Scientist: How does a nanobody grip a surface where exposed strands lie beside acidic loops, methionines and a proline? The target is an LptE family protein from Bacteroidota.

Its sequence is: MRCLIQQSLWVLLAACVAASWGCGVYTPYGAQTAGAKTFSVDYFTPIAPLAGPEVGQKFTEALKDLIQRQSTLRWVTEGGDIQYSGRIVGYEVSTSAVSGGQEVASQNRLTMQVQVQYGHMMEPDLAFERTFSRFADFPATSDLFDVEQELVDEINEQLTQEVFNASLGNW

The starting nanobody is: EVQLVESGGGQVETGGSLRLSCQASGSVSSIKFMAWFRQRPGKEREFVATILIANGRTTYGSSVKGRFTISRDNAKSTVYLQMNSLKPEDTAVYYCYAFLRLGQSWGQGTQVTVSS

Backbone model:
């Protein structure tokens, strides 16, 4: 049973590397906090017609979690030195690929757009209001209802990284 | 939209005091924090003081710490900057700033002149 023992060793080695990467390399190096110690994230209200309230909640929590992982900032419920707020302004499905010239969609695309207000209580020149847009593709044979939460999670990973780069990244 | 109007600027001798006021109007419930900035002659605009609306916490620039106090009255539409022990280096145009849930607003500024 050589494959089972070797696969277990490779899986364990990969998990150790991933865990080390997550623990050892997530220093706040490169995060530009400009003297801030705390941050807050207001609820991102979904105003896009097809975005349910859970879409706003998931984005809000994903942004909070990313900032906690990738900076030295401490989360506070409100009144952080750094503040994020905004709205979910786009949430739509479109065709992203068709199969073999058959004019039948083989992939669909969920696109999410988030308007983000960023501010720093000591550095007003860093403030911005910007809309970010990211997407995830899914098989056209899948019902959106069945995969929607996974797609939203994938999109939020992309969106929150872009928001982080724009607000706390090296410029 | 929020409009900000500063007042209280003027001329004062070294060691004197002034109190600046900034009255906000419009969608004032959207204000997350308010601040004072200043622009000294020939210099870039610099941070003076901030007050957070949620908890009243304040932060000061190093050149004014211990001499200036930012505060907000019970109306919550007006912030003040009490400037004590004024020095000629404090001569500047002082700007009120509001950071909103969406957008930001600046006042037009008020001149403070400290004579030696």

Colleague: It has to satisfy polar groups while covering greasy ones. Initially, binder K32, R57 and R45 pair with target D42, D81 and D125, while other side chains gather around target M121, M122 and P124. Numbering is sequential along each chain, not by an antibody scheme. All structures and outcomes here are computed predictions, untested by experiment. Each step mutates the incumbent, the best design so far.

Scientist: What does G103N do? In CDR3, G103 makes a backbone hydrogen bond to target Q117.

Colleague: It ranks lower, so glycine stays. Asparagine only grazes Q117, and binder T59 loses contact with target M122. A side chain here may disturb the backbone's close approach.

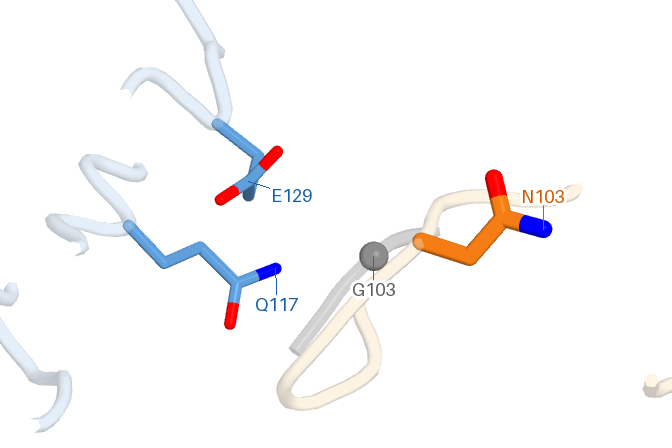
Binder G103N near target Q117 and E129, with the old side chain gray, the new one orange and target residues blue. Only one of the repeated predictions is pictured each time, with dashes for its possible hydrogen bonds; some don't hold up in repeat predictions, and the text doesn't count them.

Scientist: In CDR1, F33 rests against target H120 and M121. What about F33Y?

Colleague: The ranking is about level, and the incumbent stays. Tyrosine keeps M121, reaches target Q83 and hydrogen bonds to the H120 backbone. That bond may only repay the cost of taking the hydroxyl out of water.

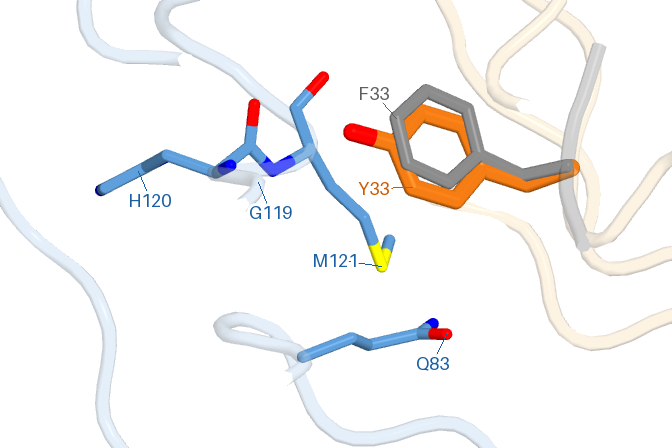
Binder F33Y with target Q83, G119, H120 and M121.

Scientist: And L52I, where the CDR2 leucine touches target M121?

Colleague: That ranks higher and becomes the incumbent. Isoleucine holds M121 and adds target G79. Branching nearer the backbone probably fits this loop better while keeping the contact nonpolar.

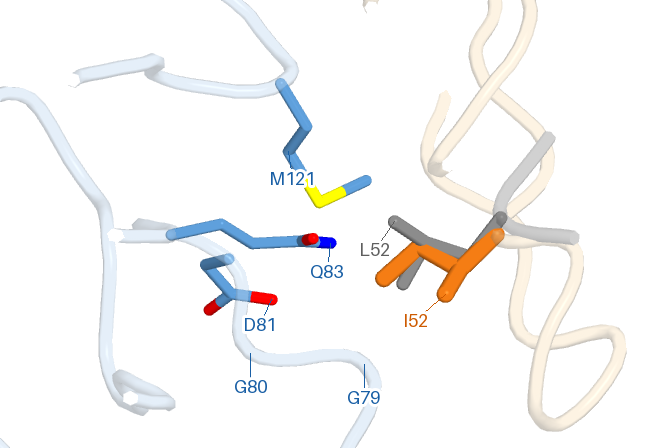
Binder L52I with target G79, G80, D81, Q83 and M121.

Scientist: How does G103V fare, at the glycine whose backbone bonds to target Q117?

Colleague: Far lower, and it is dropped. The bond survives and binder L102 gains its own backbone bond to Q117, while binder F33 loses target H120. Those contacts hardly explain so large a fall, though valine may strain the loop.

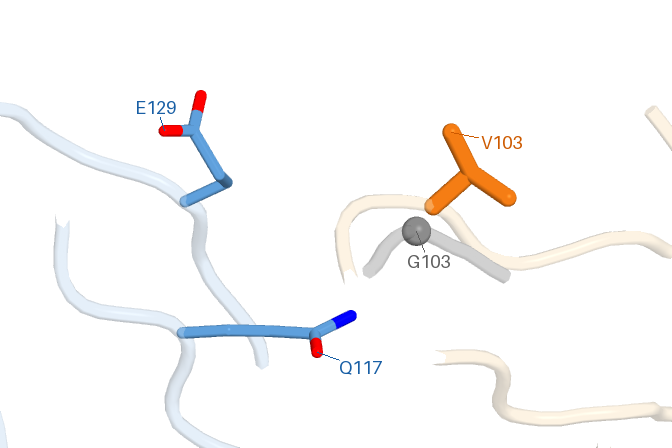
Binder G103V beside target Q117 and E129.

Scientist: L100 in CDR3 also has a backbone hydrogen bond to target Q117. What happens with L100K?

Colleague: The design ranks lower, so leucine remains. Lysine merely brushes target S85 and Q117, without that bond. Leucine may help hold the backbone in position.

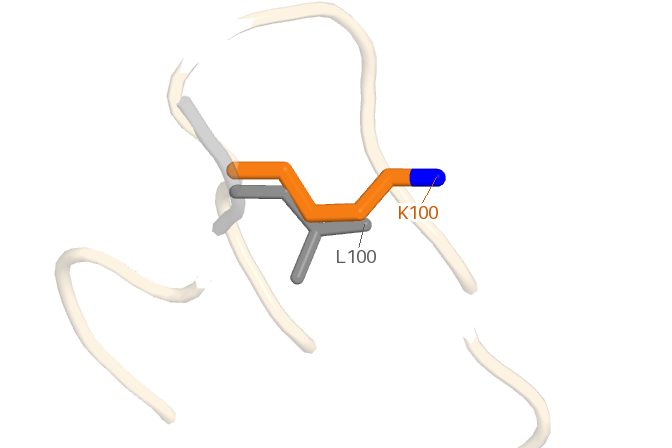
Binder L100K, with no target residue close enough to be drawn.

Scientist: T50 in CDR2 lies against target M121 and hydrogen bonds to its backbone. What of T50Y?

Colleague: It ranks far below the incumbent and is discarded. No reliable placement on the target emerges, so there are no new contacts to interpret. The ring may simply not fit threonine's space.

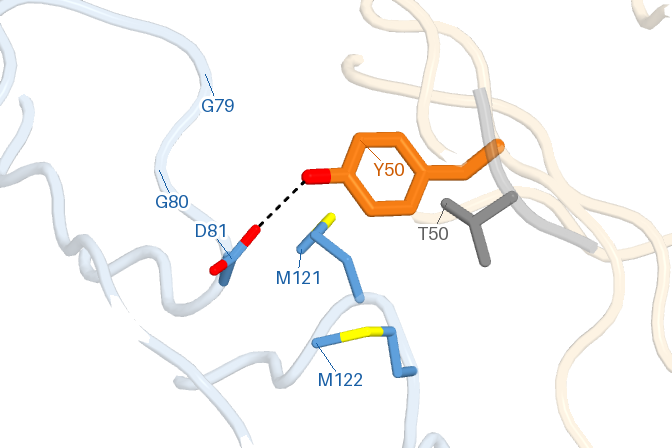
Binder T50Y with target G79, D81, M121 and M122.

Scientist: Q104 in CDR3 only skims target Q117, P124 and A127. Where does Q104G land?

Colleague: Much lower, so glutamine stays. The binding arrangement becomes uncertain. Such light contacts don't explain that, but glutamine might support the loop's shape.

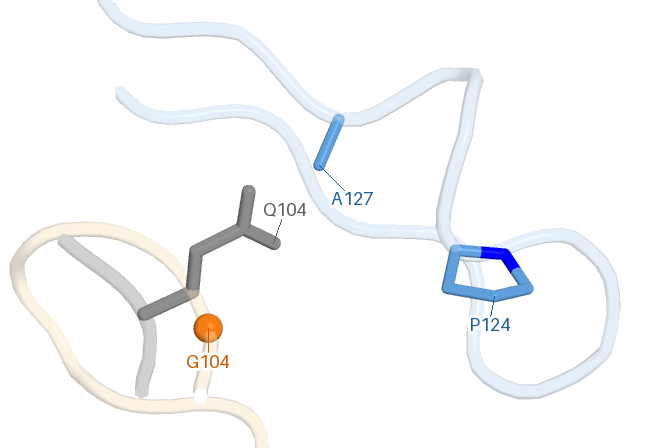
Binder Q104G near target P124 and A127.

Scientist: What about F99L? That CDR3 ring lies across target Q117, Y118 and G119.

Colleague: This step ranks higher, and the mutation joins L52I in the incumbent. Leucine keeps Q117 and G119 but gives up Y118. The contacts alone don't explain the gain; perhaps a smaller nonpolar group settles more easily against the strand.

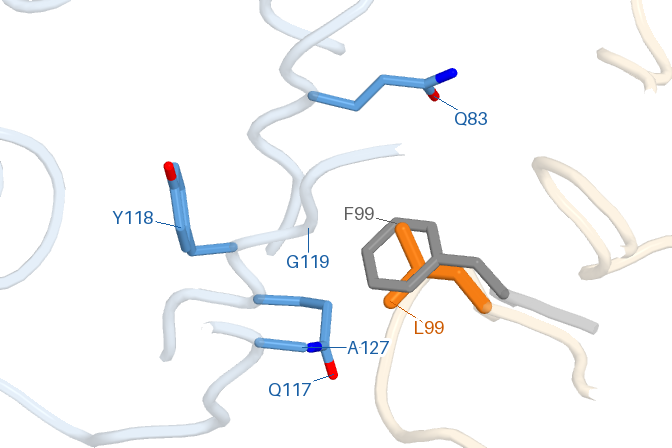
Binder F99L with target Q117, Y118, G119 and A127.

Scientist: Binder Q104 now lightly touches target P124 and A127. And Q104F?

Colleague: It ranks far lower and is not kept, although phenylalanine does sit against A127. With both glycine and a large ring faring badly, the loop plausibly prefers a polar side chain like glutamine's.

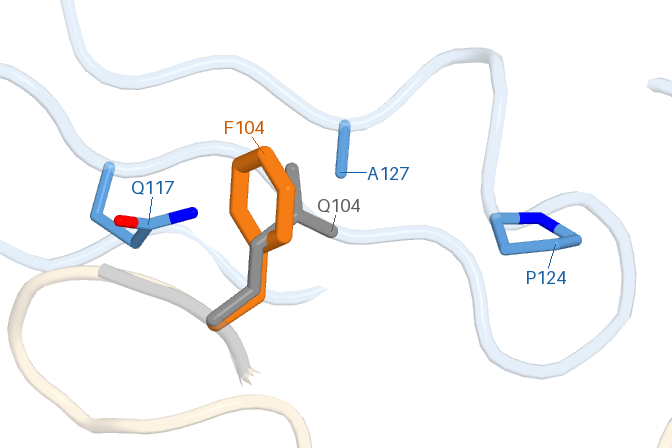
Binder Q104F near target Q117, P124 and A127.

Scientist: Y97 in CDR3 leans on target P124. What does Y97R bring?

Colleague: A higher rank, making it the incumbent. Arginine hydrogen bonds to the P124 backbone. Binder F33 gains target Q83 and G119, and binder F47 shifts from target M122 to P124. Meanwhile binder K32 leaves Q83, and binder R45 loses its salt bridge to target D125. A long donor suits an exposed carbonyl, though the gain could also come from the wider repacking.

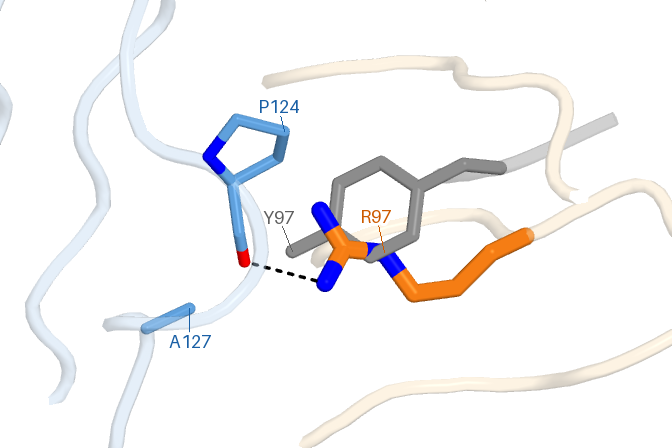
Binder Y97R beside target P124 and A127.

Scientist: Binder F33 now covers target Q83, G119, H120 and M121. How does F33W compare?

Colleague: It ranks lower, leaving the incumbent in place. Tryptophan trades those contacts for target P124. Binder K32 regains Q83, binder T50 its bond to the M121 backbone, and binder T59 its contact with target M122, but binder L99 loses target A127. The larger ring seems unable to occupy the same patch.

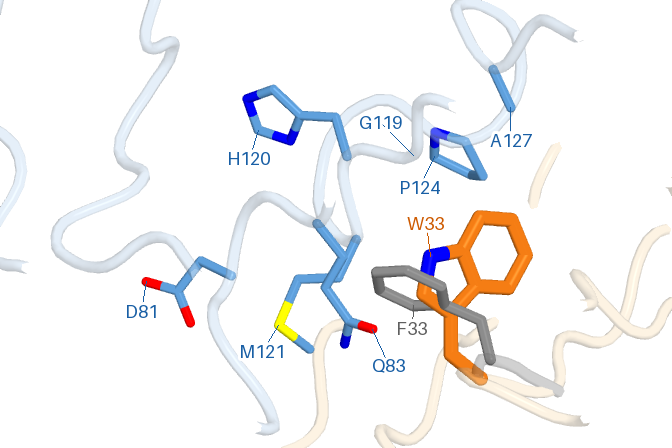
Binder F33W with target Q83, G119, H120, M121 and P124.

Scientist: In the incumbent, T50 simply rests on target M121. What follows from T50N?

Colleague: The rank is far lower, so threonine stays. The complex has no dependable predicted geometry. Asparagine's amide is probably a poor substitute for a compact, partly nonpolar group beside methionine.

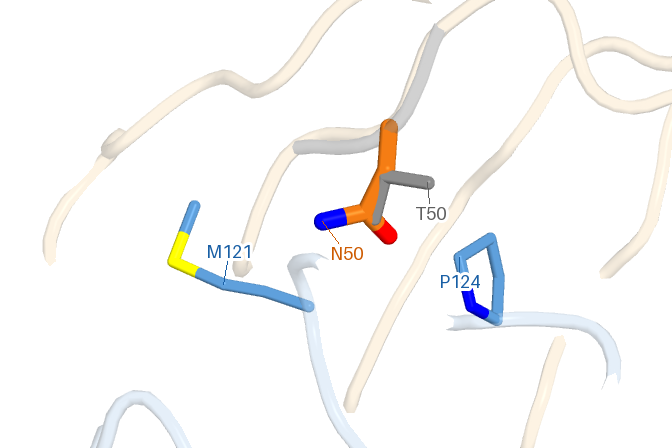
Binder T50N laid onto the earlier design's pose, with target M121 and P124.

Scientist: And F33Y on this incumbent, where the ring meets target Q83, G119, H120 and M121?

Colleague: Here it ranks far lower and is dropped. Tyrosine bonds to the H120 backbone and keeps M121, but loses Q83 and G119. Binder K32 and T59 regain target Q83 and M122, while binder L99 loses target A127. The same mutation is neutral in the starting design, so the repacked interface may leave less room for a hydroxyl.

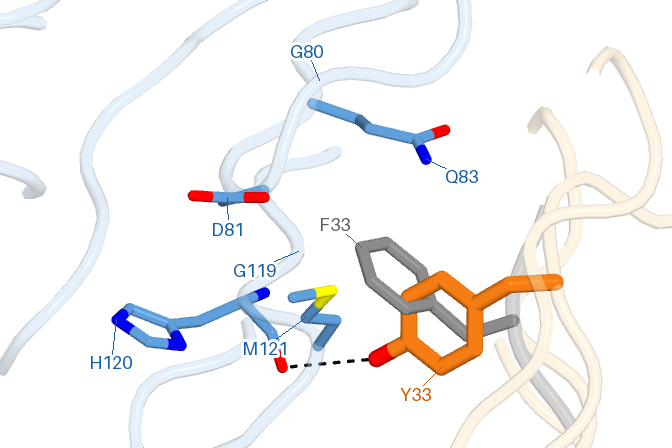
Binder F33Y with target D81, Q83, G119, H120 and M121.

Scientist: Binder G103 now makes backbone hydrogen bonds to target Q117 and E129. What does G103V do in this setting?

Colleague: Again it ranks far lower, and glycine remains. This time the nanobody cannot be placed with confidence. Valine's branched side chain may resist the backbone shape those bonds require.

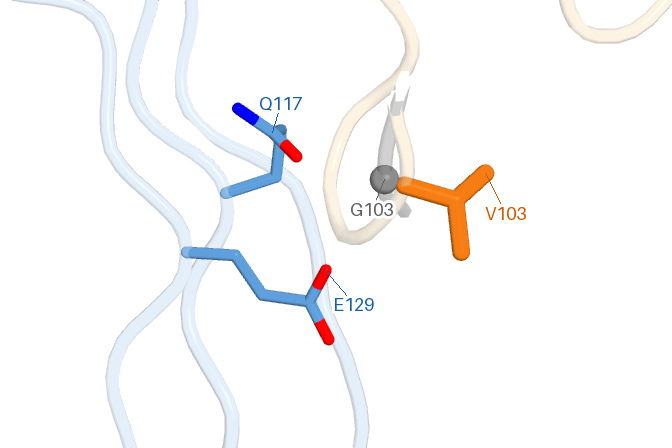
Binder G103V laid onto the earlier design's pose, with target Q117 and E129.

Scientist: What about G103P, at that same glycine bonded to target Q117 and E129?

Colleague: Proline ranks far lower too and is set aside, with no trustworthy docking. It lacks a backbone NH and restricts rotation. Alongside asparagine and valine, it suggests that this position needs glycine's small size or freedom.

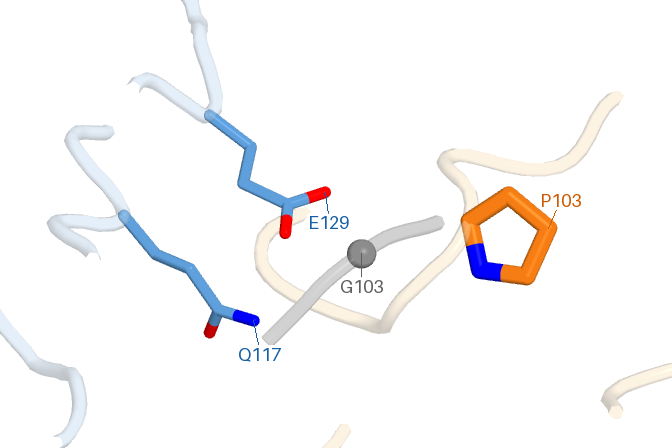
Binder G103P beside target Q117 and E129.

Scientist: And T50S, where the threonine contacts target M121?

Colleague: The incumbent holds, as serine ranks far lower. Its placement is unresolved. Serine keeps the hydroxyl but lacks the methyl, so, taken with tyrosine and asparagine, it points to threonine's particular branched shape.

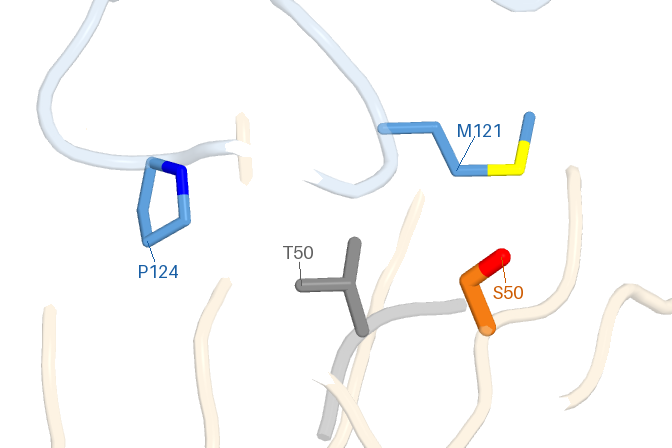
Binder T50S near target M121 and P124.

Scientist: Which design is best overall?

Colleague: The one carrying L52I, F99L and Y97R. It ranks far higher than the start, and its interface is confidently predicted.

Its sequence is: EVQLVESGGGQVETGGSLRLSCQASGSVSSIKFMAWFRQRPGKEREFVATIIIANGRTTYGSSVKGRFTISRDNAKSTVYLQMNSLKPEDTAVYYCRALLRLGQSWGQGTQVTVSS

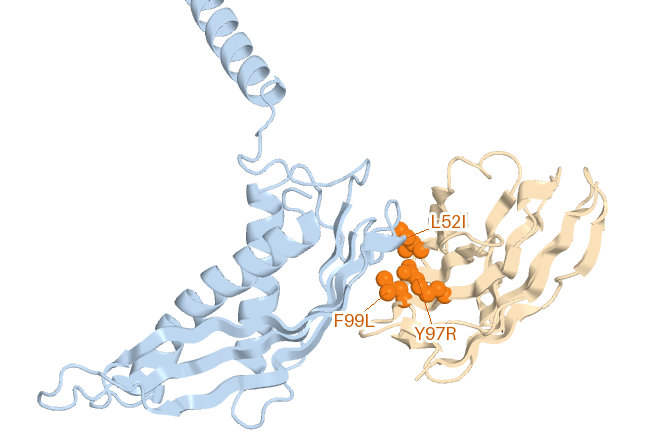
The whole final complex, with the target pale blue, the binder pale orange and the side chains from L52I, F99L and Y97R as orange spheres.

Scientist: So what does this target want from a binder?

Colleague: The predictions favor closely fitted cover for target M121, with phenylalanine at binder position 33, threonine at 50 and isoleucine at 52. Along the target's strands, they favor leucine at binder position 99 and glycine at 103, whose backbone bonds to target Q117 and E129. Target P124 takes aromatic packing from binder F37 and F47, plus a hydrogen bond from binder R97. Positive side chains meet the acidic loops, binder K32 and R101 at target D42 and binder R57 at target D81, though no step tests them.

In the binder, the predictions argue against a side chain at 103, a larger ring at 33, lysine at 100, glycine or phenylalanine at 104, and even the closest substitute for threonine at 50. They appear to favor fit and loop shape over added bulk.